# Reading a nanobody interface with an EthD domain-containing protein

A lone lysine stands out at this site on the target, an EthD domain-containing protein: it is the only positively charged side chain in a largely nonpolar patch where helices meet strands. The binder is a nanobody (VHH), and each variant is made from, and compared with, the current lead. Every structure described here, and every gain or loss in binding, is a computational estimate rather than a measurement.

Target sequence: MIKVSVMYPNAQGVSFDHDYYKTTHMPLVKSKMGNALHHYTVDKGLAGGAGDAPAFVAMGHLLVDSVEAFQAAFGPHAKEIMADIPNYTNASPVIVISEVTVEKG

Starting nanobody: EVQLLESGGGEVQPGGSLRLSCAASGFTVSSRIMSWYRQAPGKQREWVSTIFSTGMIGYAESVKGRFTISRDNAKNTLYLQMSSLRAEDTAVYYCATGTNIAGFGQPDGQDYWGQGTLVTVKP

A model of the two together, with the target as the first chain:
């Protein structure tokens, strides 16, 4: 299982529409990926570890079986999905693909 | 400037093997997402395989178990070892790279392309 983390840096001059992201953009992503997307989270940055501003203003995390499953489900829609980004932010996301080595409740 | 040059294509009998090379310049192959694509006559360009900067690898289902992607960082070169070739593998093969990890496996998500090398598997 892999996780695709889409993280929006918190920087001076960054704007982010959290309501659009959670109610419009992320549901668009789920609708395009369908059942290949096991679940996702939509995160709003609250604080940094030193009590300072968070490094990321917002994050989306996508859980998918494999990089191949991600490519098959997300890839055909990538242009449409990424073209929606300016509707909620002027930030450029930092994207990480991770292997989920442990998942515990 | 970023340049990609494929080589190693040619004619081969079914069941045969070929090794494709992609010489890169203007960047380090280990610092980018490197991919192979192919385009058969009358078809759209399709994803074959990707190697990520960390060495993680993905393959299209149609080639999994038959093709192996690799890189040689000292030679700044990407490879595709093709084995058990079939008539449906006949295509122009392209190497490509891009910085958008979310667009991997999509032709329009790539920033740079090579000119291509023809692989013909005889019927």

Residues are numbered sequentially along each chain, not by an antibody scheme. At the start, the nanobody's CDR3 loop supplies most of the interface, reaching from target strand residues I95 and I97 to the helical stretch between V67 and A78. CDR2 meets target V67, E68 and I97, while framework residue W47 rests against target Q71.

## 1. G103E

Q: What happens when G103E puts an acidic side chain into CDR3?

A: Predicted affinity rises, and this variant becomes the current lead. The glycine only grazes target A78, whereas the glutamate lies against target K79 and forms a salt bridge with it. Binder D108 also gains a backbone hydrogen bond to K79. Pairing the lysine with an opposite charge probably helps secure this part of the loop.

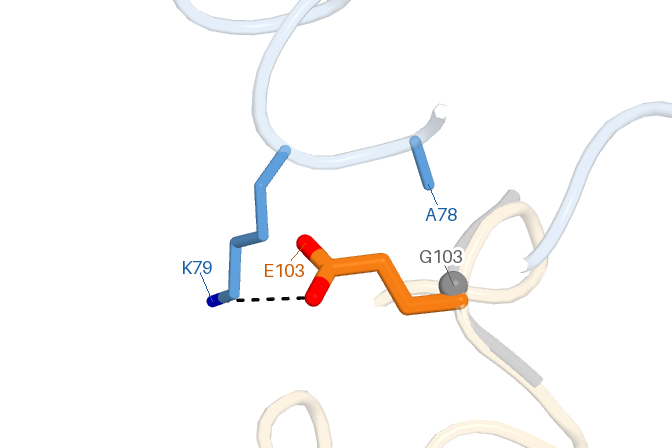
G103E beside target A78 and K79, with the old side chain gray, the new one orange and the target's residues blue. The close-ups each come from a single predicted structure, whose polar contacts are dashed; the description keeps to bonds found in a majority of the models.

## 2. F104R

Q: How does the design respond to F104R, which trades an aromatic ring in CDR3 for arginine?

A: It becomes a far poorer predicted binder, so F104 stays. The phenylalanine nestles against target V67, F70 and Q71, while the arginine variant cannot be placed reliably on the target. A charge is probably costly to bury against this mostly nonpolar surface.

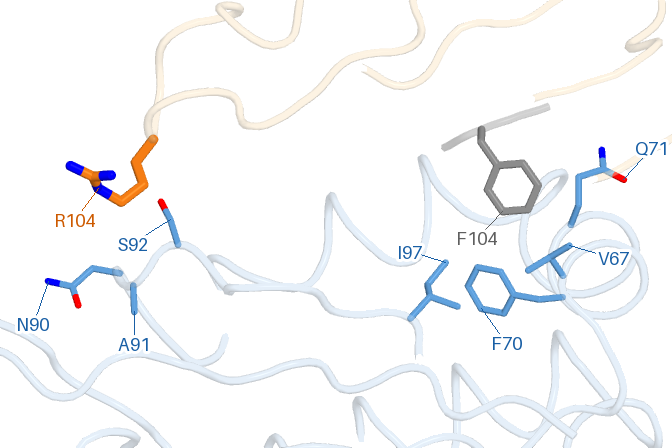
F104R laid onto the earlier design's pose, with target residues including V67, F70, Q71 and I97.

## 3. F104N

Q: What does F104N, a small neutral amide at the same position, do?

A: Predicted affinity falls steeply, and the lead is unchanged. No dependable binding arrangement emerges to compare with the ring's contacts at target V67, F70 and Q71. Since charged and neutral polar replacements both fare badly, the position seems to need hydrophobic bulk.

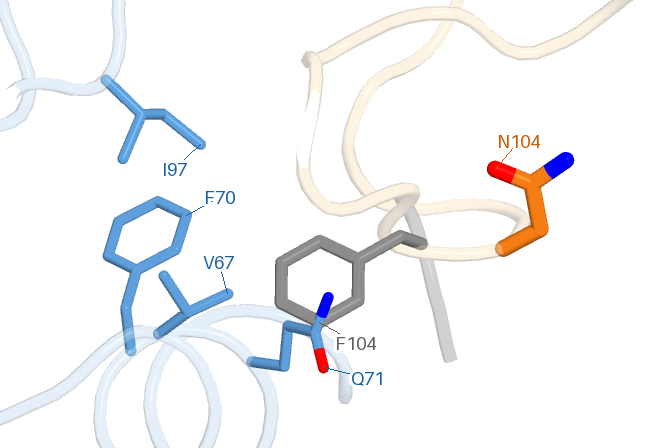
F104N with target V67, F70, Q71 and I97.

## 4. D108N

Q: D108N removes a negative charge from CDR3 while roughly preserving shape. What follows?

A: The modelled interface deteriorates sharply, and D108 is retained. The aspartate sits against target K79 and shares a backbone hydrogen bond with it; with asparagine, the nanobody's placement is uncertain. An amide could in principle make similar contacts, which suggests that the charge near the lysine matters.

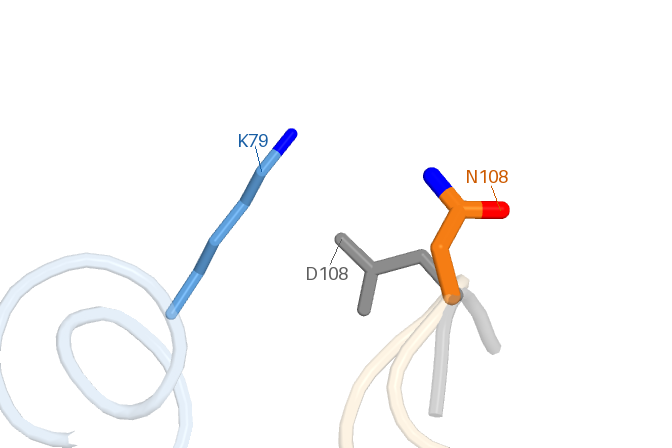
D108N next to target K79.

## 5. Q106Y

Q: How does Q106Y, bringing a phenol ring into CDR3, compare with the lead?

A: It is a much poorer predicted binder and is set aside. The glutamine lies over target G75 and P76, but the tyrosine variant has no trustworthy pose. Glycine and proline offer a shallow helical surface, which may accommodate a flexible side chain more easily than a rigid ring.

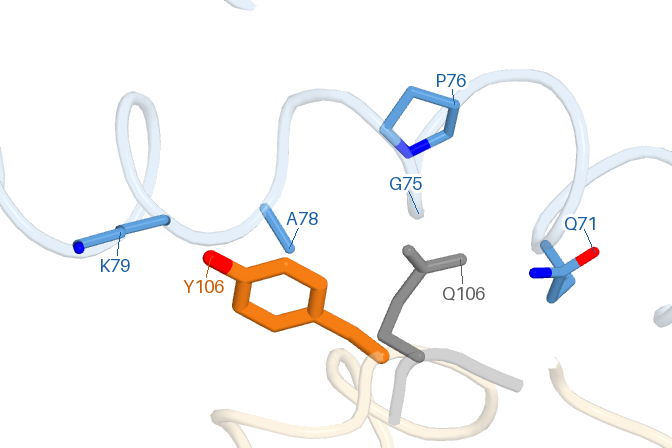
Q106Y with target Q71, G75, P76, A78 and K79.

## 6. G109D

Q: What is the effect of G109D, which adds another acid to CDR3?

A: Predicted affinity falls a long way, so the glycine remains. G109 only brushes target K79, and the variant's binding geometry is unresolved, so contacts do not explain the loss. The loop may need glycine's backbone freedom, or the new charge may repel neighbouring binder D108. Simply placing an acid near the lysine is not enough.

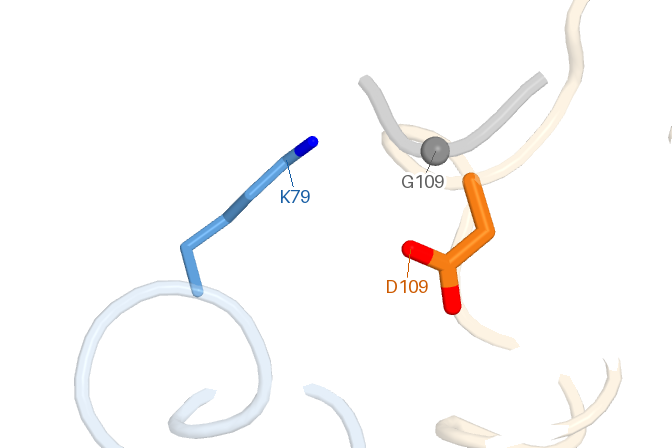
G109D overlaid on the earlier design's pose, near target K79.

## 7. Q106W

Q: Where does Q106W, with tryptophan's double ring in CDR3, leave the design?

A: The modelled interface deteriorates severely, and the lead keeps Q106. Glutamine's fit over target G75 and P76 gives way to a complex too uncertain to interpret. Together with the tyrosine result, this suggests that large aromatics suit the position poorly.

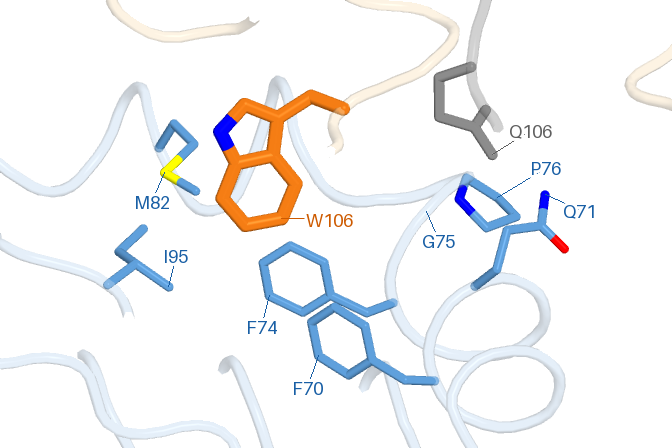
Q106W laid onto the earlier design's pose, with target residues including F74, G75 and P76.

## 8. E103D

Q: E103D keeps the charge but shortens this CDR3 side chain by one carbon. What changes?

A: The variant is a poorer predicted binder, so E103 stays. Aspartate loses the salt bridge to target K79 and only skims A78 and M82. Binder D108 gains a salt bridge to K79 but loses its backbone hydrogen bond there. Binder A102 also loses its packing with target F74, as does binder F104 with target F70. Glutamate's reach apparently lets the loop engage the lysine while staying seated elsewhere.

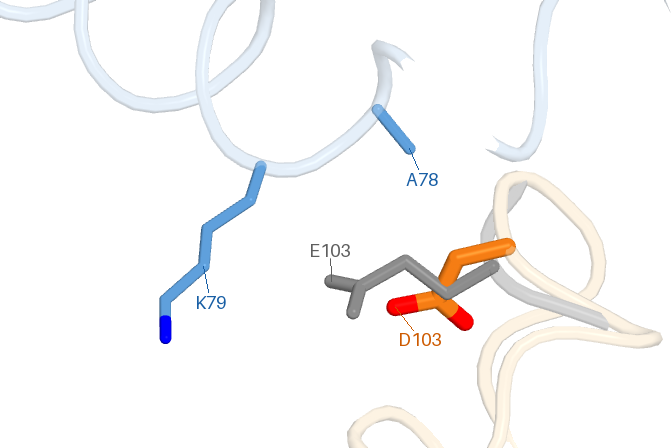
E103D beside target A78 and K79.

## 9. F52Y

Q: What comes of F52Y, which adds a hydroxyl to a CDR2 ring?

A: Predicted affinity falls sharply, and the mutation is dropped. In the current lead, F52 makes only glancing contact with target V67 and I97; the tyrosine variant finds no reliable placement. A hydroxyl may be awkward in these nonpolar surroundings, but such light contacts do not account for so large a loss.

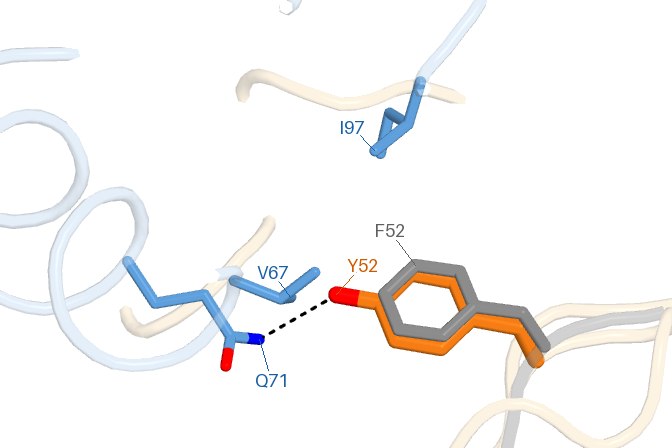
F52Y with target V67, Q71 and I97.

## 10. F104N and G105H

Q: How do the adjacent CDR3 mutations F104N and G105H fare together?

A: They make a far poorer predicted binder, and neither is kept. In the lead, F104 covers target V67, F70 and Q71, and G105 makes a backbone hydrogen bond to Q71. The variant's contacts cannot be assigned with confidence. F104N is already very damaging alone, so histidine's own effect is unknown.

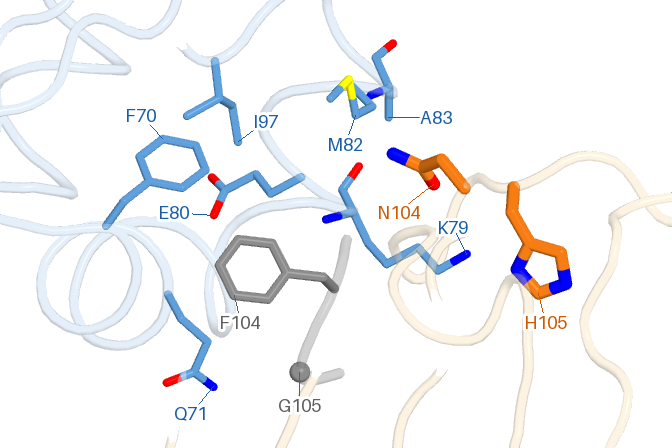
F104N and G105H overlaid on the earlier design's pose, with target residues including F70, Q71, K79 and M82.

## 11. I101L

Q: I101L swaps a CDR3 residue for its isomer. What is the result?

A: The modelled interface deteriorates greatly, leaving I101 in place. Isoleucine rests on target strand residues I95 and I97, whereas the leucine variant has no well-defined pose. The two side chains match in size and are similarly hydrophobic, so the likely difference is shape: isoleucine branches closer to the backbone, which may suit the strand or steady the loop.

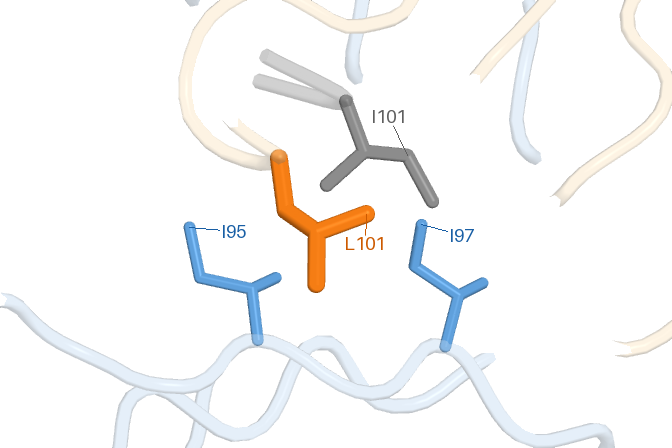
I101L with target I95 and I97.

## 12. I101L and G105Y

Q: What happens when I101L is combined with G105Y in CDR3?

A: Predicted affinity falls far below that of the lead, which stands. The lead's I101 meets target I95 and I97, and its G105 hydrogen-bonds through the backbone to target Q71, but the variant yields no credible complex. Tyrosine might crowd the loop, although I101L alone is enough to produce a large loss.

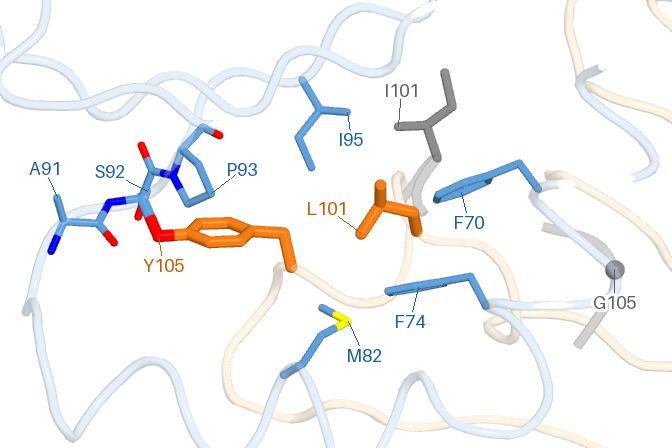
I101L and G105Y with target residues including F70, F74, M82 and I95.

## 13. F52I and Y59I

Q: F52I and Y59I replace two CDR2 aromatics with isoleucine. How does the pair compare?

A: This is a poorer predicted binder, and both mutations are discarded. Position 52 goes from light contact with target V67 and I97 to no steady contact, while position 59 keeps its backbone hydrogen bond to target E68. Elsewhere, binder K64 loses a salt bridge to E68, and binder A102 and F104 lose their packing against target F74 and F70, respectively. The nanobody may sit slightly differently, though neither mutation can be singled out.

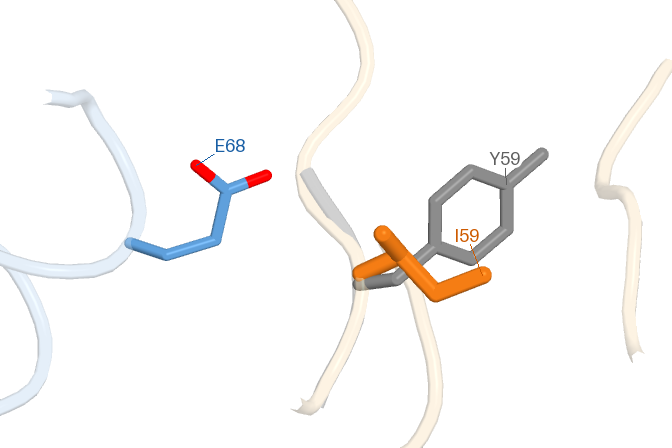
Y59I beside target E68.

## 14. A102L

Q: What does A102L, a larger aliphatic side chain in CDR3, do?

A: The modelled interface improves, and A102L joins G103E in the current lead. Alanine packs only against target F74; leucine keeps that contact and extends to F70, M82 and I95. It appears to fill a hydrophobic hollow between helix and strand that a methyl group leaves mostly empty.

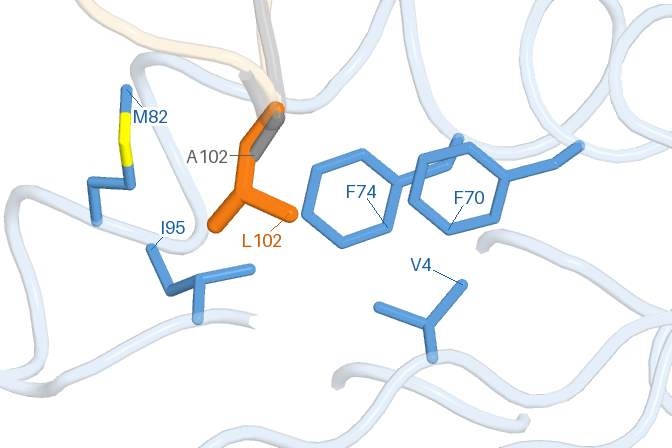
A102L among target V4, F70, F74, M82 and I95.

## 15. F104R and D108K

Q: How does the lead respond when F104R and D108K bring two positive charges into CDR3?

A: Its predicted affinity falls drastically, so neither is adopted. F104 normally lies against target V67, F70 and Q71, and D108 contacts target K79 with a backbone hydrogen bond. The variant cannot be positioned with any certainty. A lysine at 108 could repel K79, but F104R was highly unfavorable alone, so the effects cannot be separated.

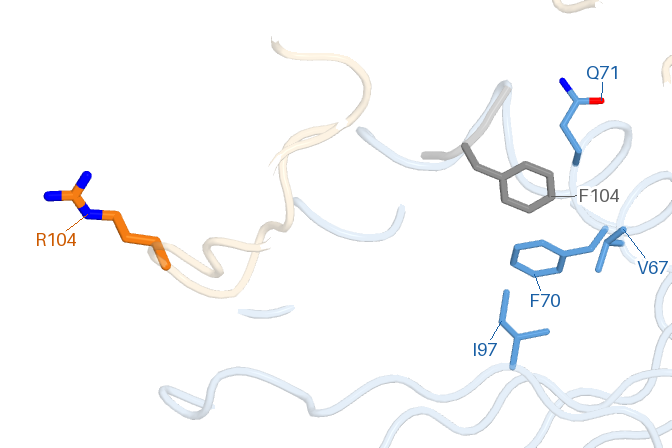
F104R laid onto the earlier design's pose, with target V67, F70, Q71 and I97.

## 16. L102I

Q: What follows when L102I moves the branch point of this CDR3 side chain?

A: The result is a poorer predicted binder, and L102 is retained. Both isomers touch target F70, F74, M82 and I95, so the contact partners do not explain the difference. Leucine, branching farther from the backbone, may fit the hollow more snugly.

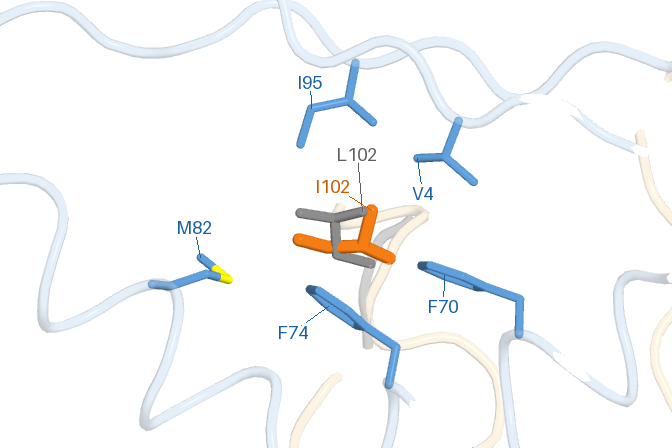
L102I among target V4, F70, F74, M82 and I95.

## 17. N100S and E103G

Q: In CDR3, N100S shortens a polar side chain and E103G restores the starting glycine. What is their joint effect?

A: The modelled interface deteriorates, and the lead stays as it is. At position 100, packing against target M82 dwindles to a light touch. Position 103 gives up target M82 and the K79 salt bridge, merely grazing A78, and binder D108 loses its hold on K79. This mirrors the first variant and points to the missing glutamate, although N100S may contribute.

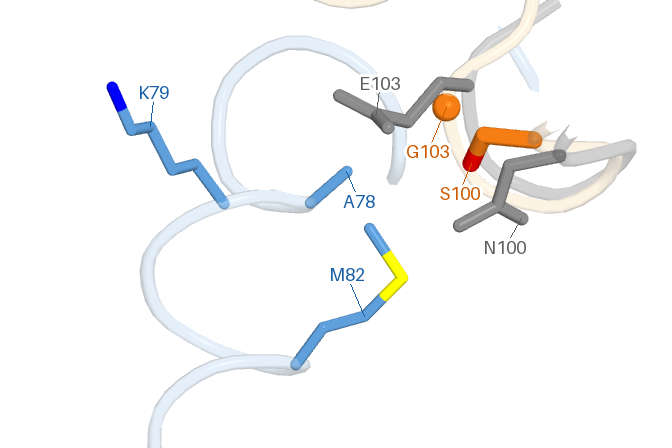
E103G and N100S with target A78, K79 and M82.

## 18. M56A and Y59R

Q: What happens in CDR2 when M56A trims a side chain and Y59R adds a positive charge?

A: Predicted affinity rises, and both mutations enter the current lead. Alanine gives up methionine's contact with target V67, while arginine keeps the backbone hydrogen bond that tyrosine makes to target E68. These contacts do not explain the gain. Arginine may be attracted to the acidic E68, but no salt bridge appears between them, and neither mutation is tested alone.

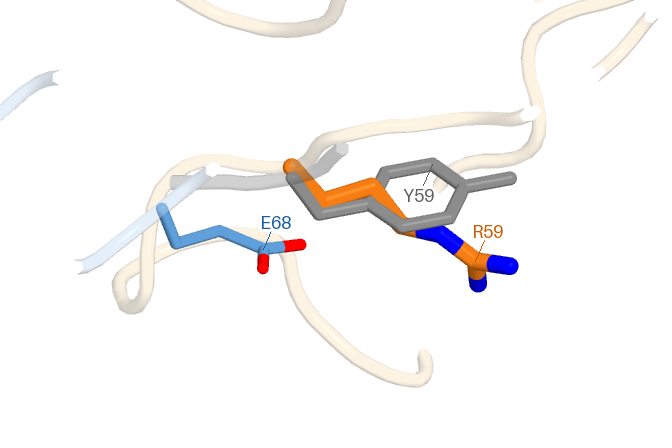
Y59R beside target E68.

## The resulting design

The best design overall carries M56A, Y59R, A102L and G103E. It is a far better predicted binder than the start, and its interface is modelled with confidence.

Final nanobody: EVQLLESGGGEVQPGGSLRLSCAASGFTVSSRIMSWYRQAPGKQREWVSTIFSTGAIGRAESVKGRFTISRDNAKNTLYLQMSSLRAEDTAVYYCATGTNILEFGQPDGQDYWGQGTLVTVKP

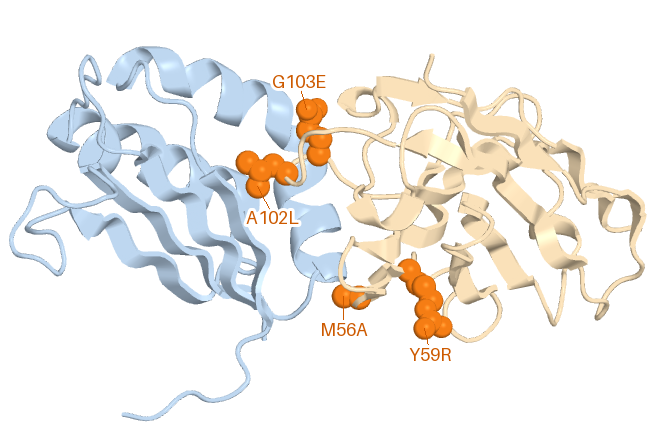
The whole final complex, with the target pale blue, the binder pale orange and the side chains that differ from the start as orange spheres.

## What this target wants from a binder

The predictions favor a closely fitted hydrophobic core in CDR3: isoleucine at 101 against target I95 and I97, leucine at 102 among target F70, F74, M82 and I95, and phenylalanine at 104 over target V67, F70 and Q71. Shape matters, since exchanging leucine and isoleucine is unfavorable at both 101 and 102.

Beside that core, they favor acids directed at target K79, with glutamate's reach at 103 and aspartate at 108. Binder G105 and W47 meet target Q71, and binder Q106 covers target G75 and P76. In CDR2, phenylalanine is preferred to tyrosine at 52, and alanine at 56 with arginine at 59 is favored as a pair. The backbone hydrogen bond from 59 to target E68 survives every side chain tried.

The changes to avoid, by these predictions, are polar or charged residues at 104, large aromatics at 106, a shorter side chain at 103, loss of the negative charge at 108, and aspartate in place of glycine at 109.